# Mutations at a nanobody interface with acylphosphatase

A protein surface that mixes charged and nonpolar groups poses a chemical problem: a binder must cover the nonpolar parts while replacing the hydrogen bonds that polar groups lose when water is displaced. The site considered here, on an acylphosphatase from Methanoregula sp., presents such a mixture across a helix, a strand and a loop. The binder is a nanobody (VHH) of 125 residues.

Target sequence: MMRATLVATGKVQGVGYRQFVSVCAHNHGLHGTVQNMPDGSVQIIAEGSLAALDEFARLVWAHGEPEILVDGMQITQGEATGEFKGFWVKW

Starting nanobody: QVQLVESGGGLVQAGGSLRLACIASGRTDTIYEMAWFRQAPGKEREFVAAIGLLGALTYYGESVKGRFTISRDNAKNTVYLQMNRLKPEDTAVYFCAAGRPSYSDPYLPESYEFWGQGTQVTVSS

The two are predicted to dock like this:
């Protein structure tokens, strides 16, 4: 079990991005959170298998979503803590 | 605004090994997939290997599968190609490439927006 922390930049707040990310995480059996950040970015913390995380990281660029524009992604990889029991949108 | 610089090329005898590196700089937060392609004189550019952002998803050309290993170290913004059991037909200029996630086919050169200048690998018989 691994953890990926992703910080997405672009037109990512107020456009349905957190809900989009939550759906992707559920579809891949990932646990964690997604949260708008004060600087306009979105932080995603996801835990699961490395293969699921790698595919998730591709999908959260939101290609094909007309309202969402991800123009950058910073990612940090580490070991899962197991602290998350689902995937939640945080405030 | 991404620059890719390859290193590690050279002359090696058949059966030998080389390790190529590609260091990415600039707006590296704009790329997801990184790859190696190669081009021998008079031939079309050939897909060698590709790797996803987290290093779990890897893809190989059929001619190199089992002999080459792609890996990445995101802390160093570097992708590696470990080339083992080299053959004279592996002689080519090896290019590093990087693409945005909106390009979904890792085997195609059109999926990659940024390219290095290449490093020569020569395998003598």
């Amino acid at each position: 079990m691994m953890r990926a922390t992703l910080v997405a930049t672009g037109k990512v707040q107020g456009v349905g991005y957190r809900q989009f990310v939550s759906v992707c995480a559920h579809n891949h059996g990932l646990h964690g959170t997604v949260q708008n950040m004060p600087d306009g970015s979105v932080q995603i913390i996801a835990e699961g298998s490395l293969a699921a995380l790698d595919e998730f990281a591709r999908l959260v660029w939101a290609h094909g979503e007309p309202e969402i524009l991800v123009d950058g992604m910073q990612i940090t990889q580490g070991e899962a803590t197991g602290e998350f029991k689902g995937f939640w949108v945080k405030w | 605004q991404v620059q890719l610089v390859e290193s590690g090329g050279g002359l090696v005898q058949a059966g030998g090994s080389l390790r190529l590196a590609c260091i990415a700089s600039g707006r590296t937060d704009t790329i997801y997939e990184m790859a190696w392609f190669r081009q021998a004189p008079g031939k079309e550019r050939e897909f060698v290997a590709a790797i996803g952002l987290l290093g779990a998803l890897t893809y190989y050309g059929e001619s190199v599968k089992g002999r080459f290993t792609i890996s990445r170290d995101n802390a160093k913004n570097t992708v590696y190609l470990q080339m083992n059991r080299l053959k004279p037909e592996d002689t080519a200029v090896y290019f590093c490439a990087a693409g945005r996630p909106s390009y979904s086919d890792p085997y195609l050169p059109e999926s990659y927006e940024f390219w290095g200048q290449g490093t020569q690998v020569t395998v003598s018989s």

All structures and binding outcomes described here come from computation rather than experiment. Numbering is sequential along each chain and follows no antibody scheme. Each candidate is compared with its parent, the best design up to that point.

## Leu57Phe

Binder Leu57, in CDR2, lies against target Asp54 and Glu55, and its backbone hydrogen-bonds to Asp54. With phenylalanine here, predicted affinity increases, and the candidate becomes the parent. Phe57 rests on target Ala51 and Asp54, and the ring may cover the helix better. Elsewhere, binder Arg27 gains a hydrogen bond to the backbone of target Asp71.

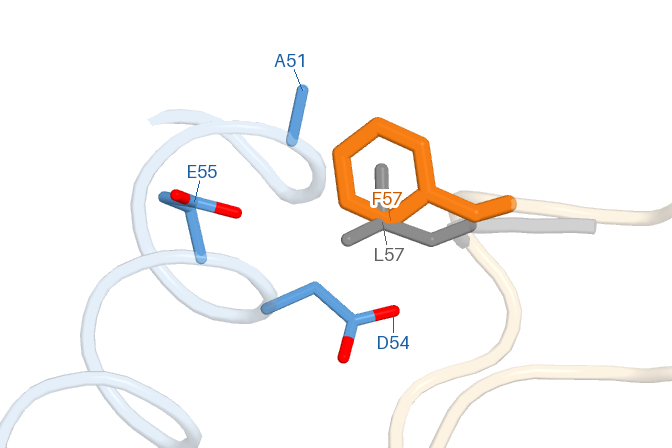
Leu57Phe, with the old side chain in gray, the new one in orange, and target Ala51, Asp54 and Glu55 in blue. Throughout, dashed lines are the polar contacts of just the one model drawn; the text counts only contacts that most of the models share.

## Phe57Asn

Asparagine replaces the binder ring that now covers target Ala51 and Asp54. The mutation is predicted to be deleterious, so Phe57 stays. No reliable binding geometry emerges, but a small polar amide plausibly covers this surface less well than phenylalanine.

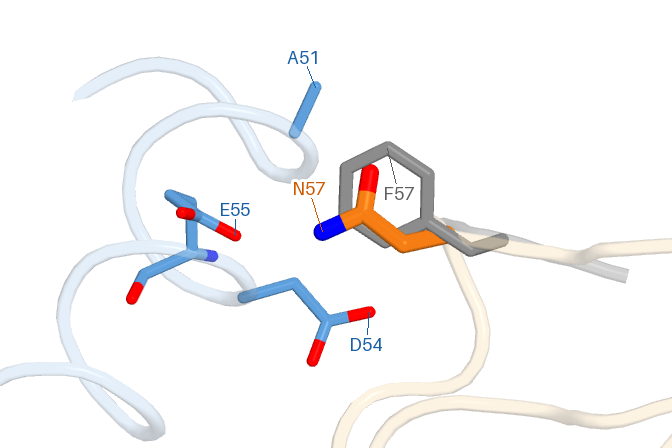
Phe57Asn beside target Ala51, Asp54 and Glu55.

## Glu33Asn

Binder Glu33, in CDR1, forms a salt bridge with target Arg58. Asparagine is computed to be unfavorable and is not kept. Its placement is uncertain, although removing the charge that complements the arginine is a likely cause.

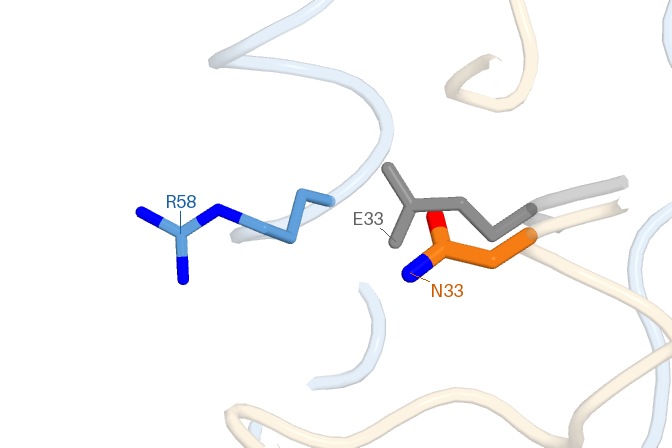
Glu33Asn beside target Arg58.

## Ala56Leu

Binder Ala56, in CDR2, touches target Leu50, Ala51 and Asp54, with a backbone hydrogen bond to the aspartate. Leucine gives a large predicted loss, and alanine remains. The complex cannot be modelled with confidence; the space against the helix may fit little more than a methyl group.

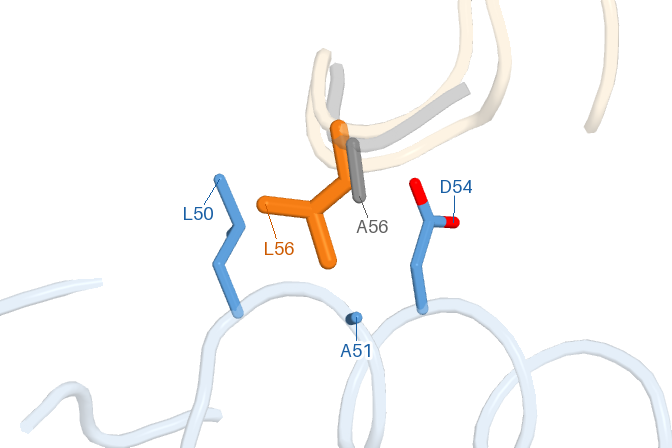
Ala56Leu laid onto the parent's pose, with target Leu50, Ala51 and Asp54.

## Leu54Thr

Binder Leu54, in CDR2, contacts target Leu53, Asp54 and Gln77, and its backbone hydrogen-bonds to Asp54. With threonine, predicted affinity decreases sharply, and the parent stands. The new contacts are unresolved, but a shorter, more polar side chain probably cannot fill the space between helix and strand.

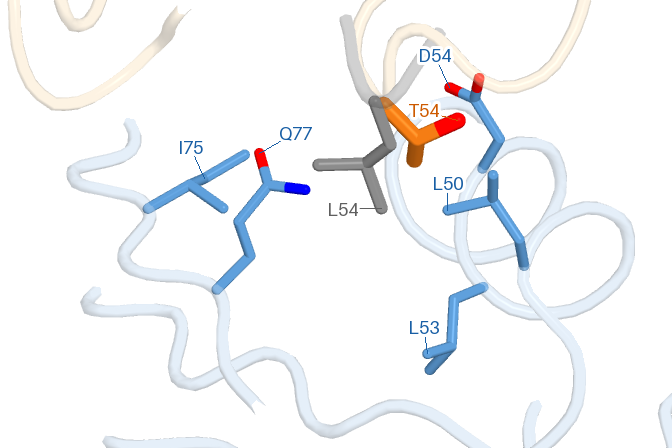
Leu54Thr laid onto the parent's pose, with target Leu50, Leu53, Asp54, Ile75 and Gln77.

## Pro101Leu

Binder Pro101, in CDR3, sits against target Trp61 and makes a backbone hydrogen bond to target His63. Leucine brings a predicted loss and is discarded. The model settles on no dependable arrangement. Proline restricts its own backbone, which may help hold the loop against the tryptophan.

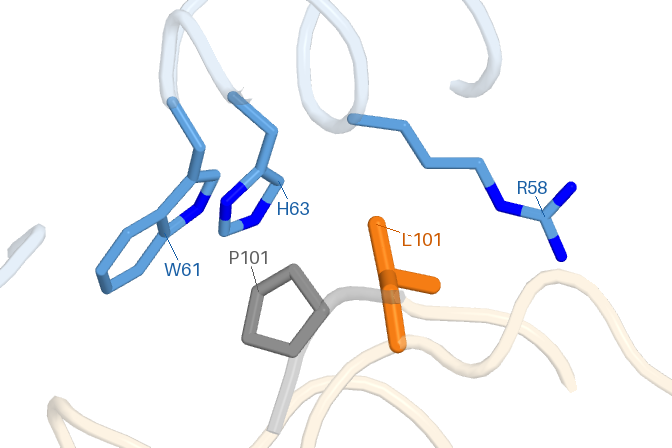
Pro101Leu near target Arg58, Trp61 and His63.

## Gly55Val

The backbone of binder Gly55, in CDR2, hydrogen-bonds to target Asp54. Valine is computed to be strongly unfavorable, so glycine is retained. There is no trustworthy structure to inspect, but a branched side chain could crowd the helix or prevent a turn that glycine adopts easily.

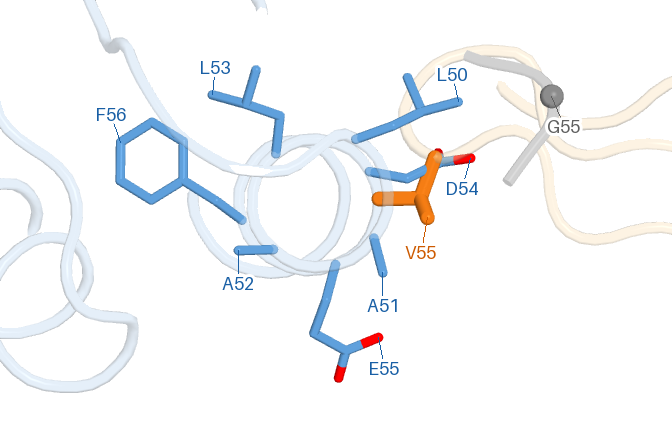
Gly55Val laid onto the parent's pose, along target residues Leu50 to Phe56.

## Leu54Pro

Proline replaces binder Leu54, which touches target Leu53, Asp54 and Gln77. The mutation is predicted to be highly deleterious and is dropped. Its binding mode is undetermined. Proline has less reach and lacks an amide hydrogen, so it probably sacrifices both packing and the backbone hydrogen bond to target Asp54.

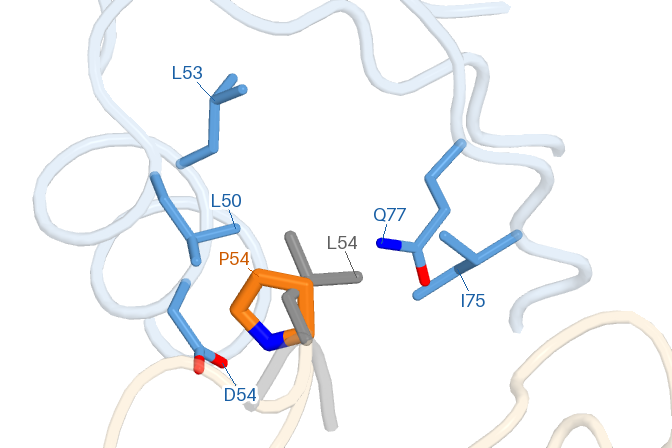
Leu54Pro laid onto the parent's pose, with target Leu50, Leu53, Asp54, Ile75 and Gln77.

## Leu54Ser

Serine takes the place of the same binder leucine, beside target Leu53, Asp54 and Gln77. A large predicted loss follows, leaving the parent unchanged. The candidate cannot be placed reliably. Because serine keeps the backbone amide, the result suggests that the leucine side chain matters in itself.

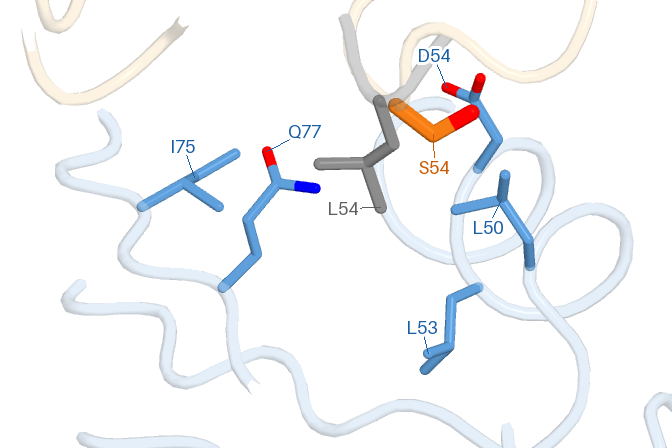
Leu54Ser laid onto the parent's pose, with target Leu50, Leu53, Asp54, Ile75 and Gln77.

## Ala56Lys

Lysine puts a long, charged side chain where binder Ala56 meets target Leu50, Ala51 and Asp54. Predicted affinity decreases greatly, and alanine stays. No contacts can be assigned with confidence. Leucine and lysine differ in polarity but both exceed alanine in size, which points to limited room.

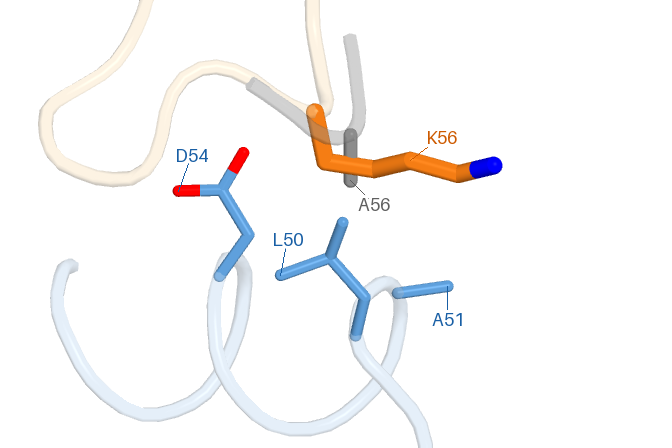
Ala56Lys beside target Leu50, Ala51 and Asp54.

## Gly52Ser

Binder Gly52, in CDR2, makes only marginal contact with target Asp54. Serine produces a large predicted gain and joins Phe57 in the parent. Ser52 hydrogen-bonds to Asp54, while binder Leu54 gains contact with target Ile75. The hydroxyl likely adds a donor to a carboxylate already held by the CDR2 backbone, and it may also steady the loop.

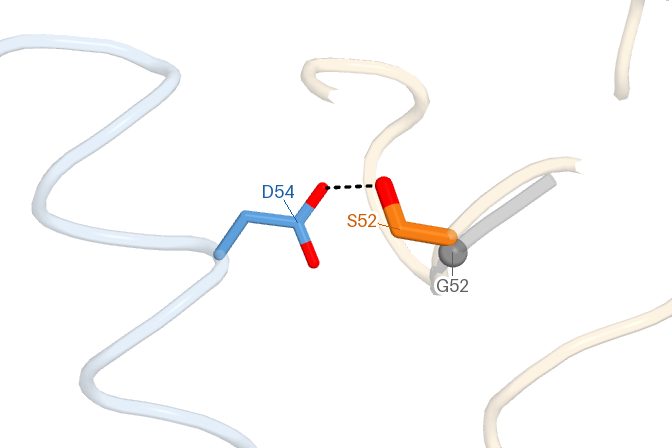
Gly52Ser beside target Asp54.

## Leu54Val

In this parent, binder Leu54 contacts target Leu50, Leu53, Asp54, Ile75 and Gln77. Valine is computed to be strongly unfavorable and is not adopted. Although its geometry is uncertain, the result suggests that nonpolar character alone is insufficient. Threonine, proline, serine and valine all lack the reach of leucine.

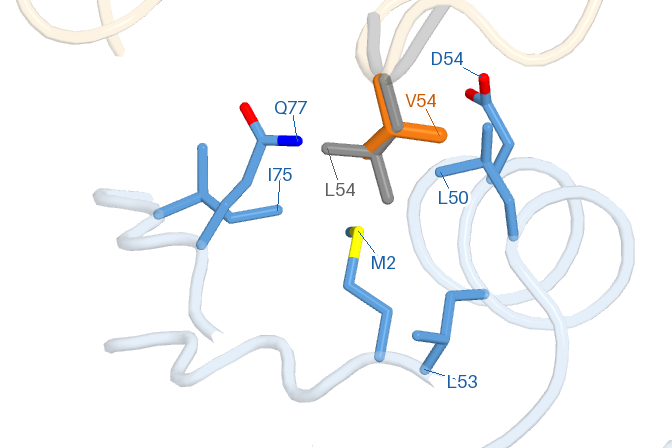
Leu54Val laid onto the parent's pose, with target residues including Leu50, Leu53, Asp54, Ile75 and Gln77.

## Ile31Thr

Binder Ile31, in CDR1, has no persistent contact with the target. Threonine is predicted to be beneficial and is carried forward. Thr31 forms a backbone-to-backbone hydrogen bond with target Met73, lies against target Ile75 and hydrogen-bonds to its backbone.

Neighboring contacts change too. Binder Thr30 now touches target Trp61 and bonds to the Met73 backbone, and binder Glu33 packs against target Arg58. Binder Arg27, Asp29 and Tyr32 lose their hydrogen bonds to the backbones of target Asp71, Met73 and Asp54, respectively. The benefit may therefore reflect a reseating of CDR1 along the strand.

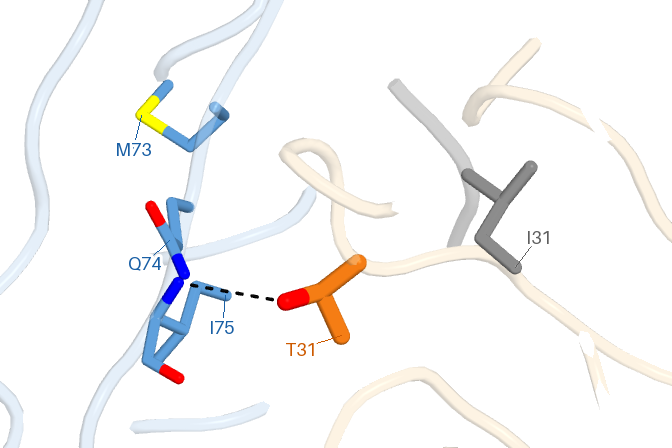
Ile31Thr with the old binder laid onto the new pose, beside target Met73, Gln74 and Ile75.

## Leu108Arg

Binder Leu108, in CDR3, does not consistently touch the target. Arginine is predicted to be about neutral, and the parent is retained. Arg108 also finds no lasting partner, which probably explains why the added charge matters so little.

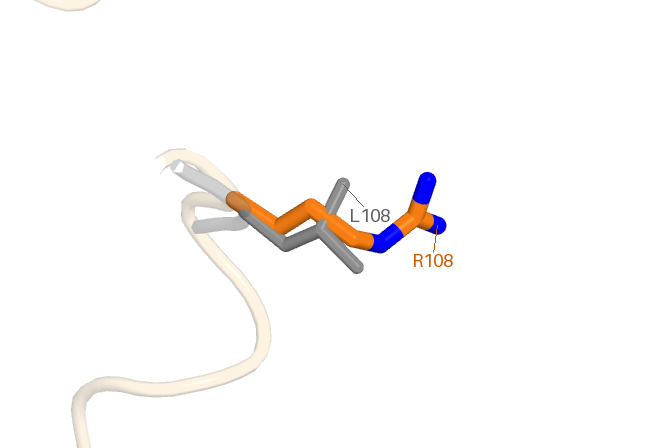
Leu108Arg, with no target residue close enough to be drawn.

## Pro101Asn

Binder Pro101 now rests on target Arg58 and Trp61, and its backbone hydrogen-bonds to target His63. Asparagine causes a large predicted loss, so proline remains. Asn101 hydrogen-bonds to His63, but the packing disappears, as does the bond from binder Tyr103 to the His63 backbone. Together with the leucine result, this suggests that proline's shape and rigidity both contribute.

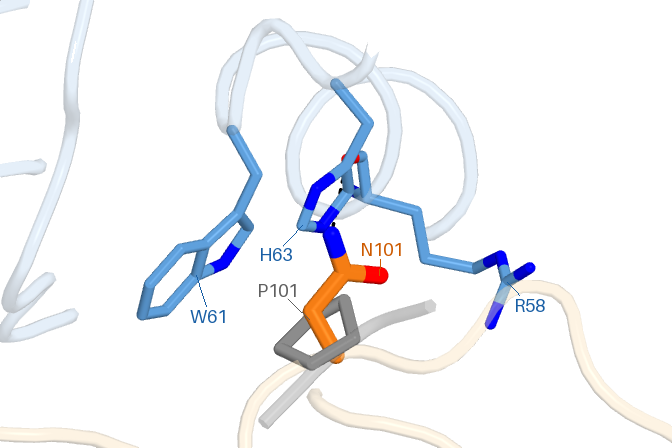
Pro101Asn near target Arg58, Trp61 and His63.

## Thr31His

Binder Thr31 hydrogen-bonds to the backbones of target Met73 and Ile75 and packs against the latter. With histidine, predicted affinity decreases, and threonine is kept. His31 preserves these contacts and also touches target Gln74, while binder Glu33 stops packing against target Arg58. A compact polar residue may seat CDR1 better than either histidine or isoleucine.

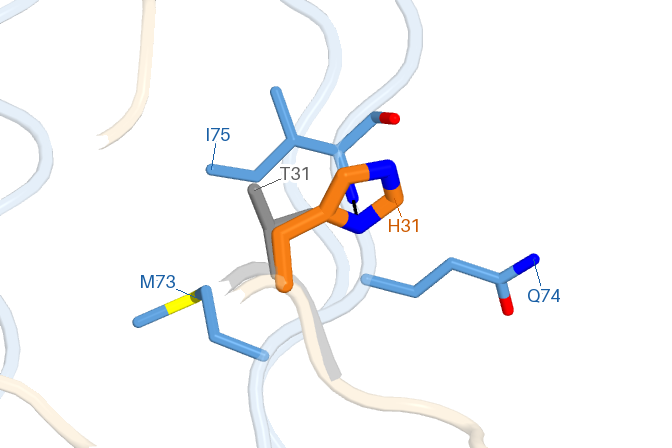
Thr31His beside target Met73, Gln74 and Ile75.

## Leu53Phe

Binder Leu53, in CDR2, lies on target Ala57 and Arg58, with a backbone hydrogen bond to target Asp54. Phenylalanine is predicted to be highly deleterious and is not retained. Phe53 keeps the same partners, but packing is lost between binder Glu33 and target Arg58, and between binder Leu54 and target Ile75. The ring may displace its neighbors, though the contacts do not fully explain so large an effect.

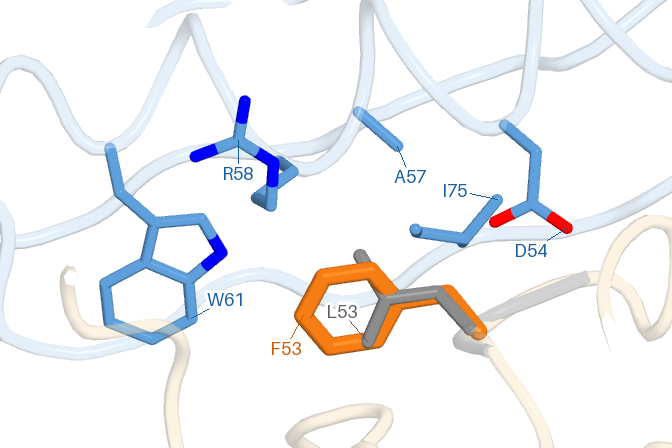
Leu53Phe among target Asp54, Ala57, Arg58, Trp61 and Ile75.

## Ile31Thr, Gly52Ser and Leu57Phe together

The best design overall carries these three mutations. Its predicted affinity is far higher than that of the starting nanobody, and its interface is modelled with confidence.

Final nanobody: QVQLVESGGGLVQAGGSLRLACIASGRTDTTYEMAWFRQAPGKEREFVAAISLLGAFTYYGESVKGRFTISRDNAKNTVYLQMNRLKPEDTAVYFCAAGRPSYSDPYLPESYEFWGQGTQVTVSS

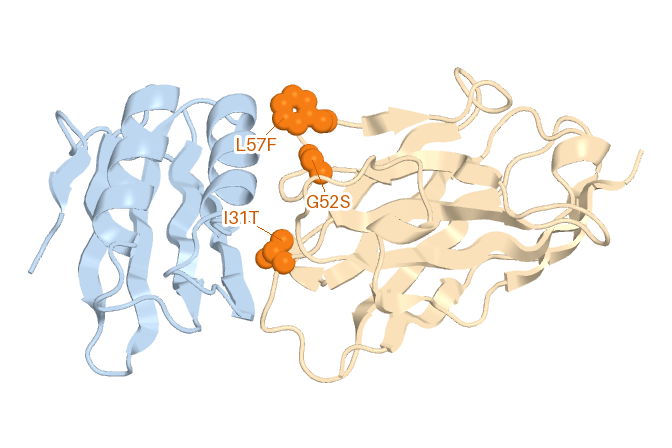
The whole final complex, with the target in pale blue, the binder in pale orange and the side chains that differ from the start as orange spheres.

## What the predictions favor at this site

The predictions favor a CDR2 that surrounds target Asp54 with hydrogen bonds, using a small hydroxyl side chain at binder position 52 and the backbone of positions 53 to 56. Around this polar center, fit appears tight. Binder position 53 prefers leucine to phenylalanine, position 54 needs leucine's reach between helix and strand, and positions 55 and 56 are best kept as glycine and alanine. Position 57 favors an aromatic ring against the helix.

In CDR1, the preferred binder has a compact, polar Thr31 along the target strand at Met73 and Ile75, and an acidic Glu33 paired with target Arg58. In CDR3, it has a rigid Pro101 against target Arg58 and Trp61.

The models argue against shortening binder Leu54, enlarging positions 53, 55 or 56, removing the charge at position 33, and trading the rings at positions 57 or 101 for a polar amide. Adding charge away from the interface, at binder position 108, offers no predicted gain.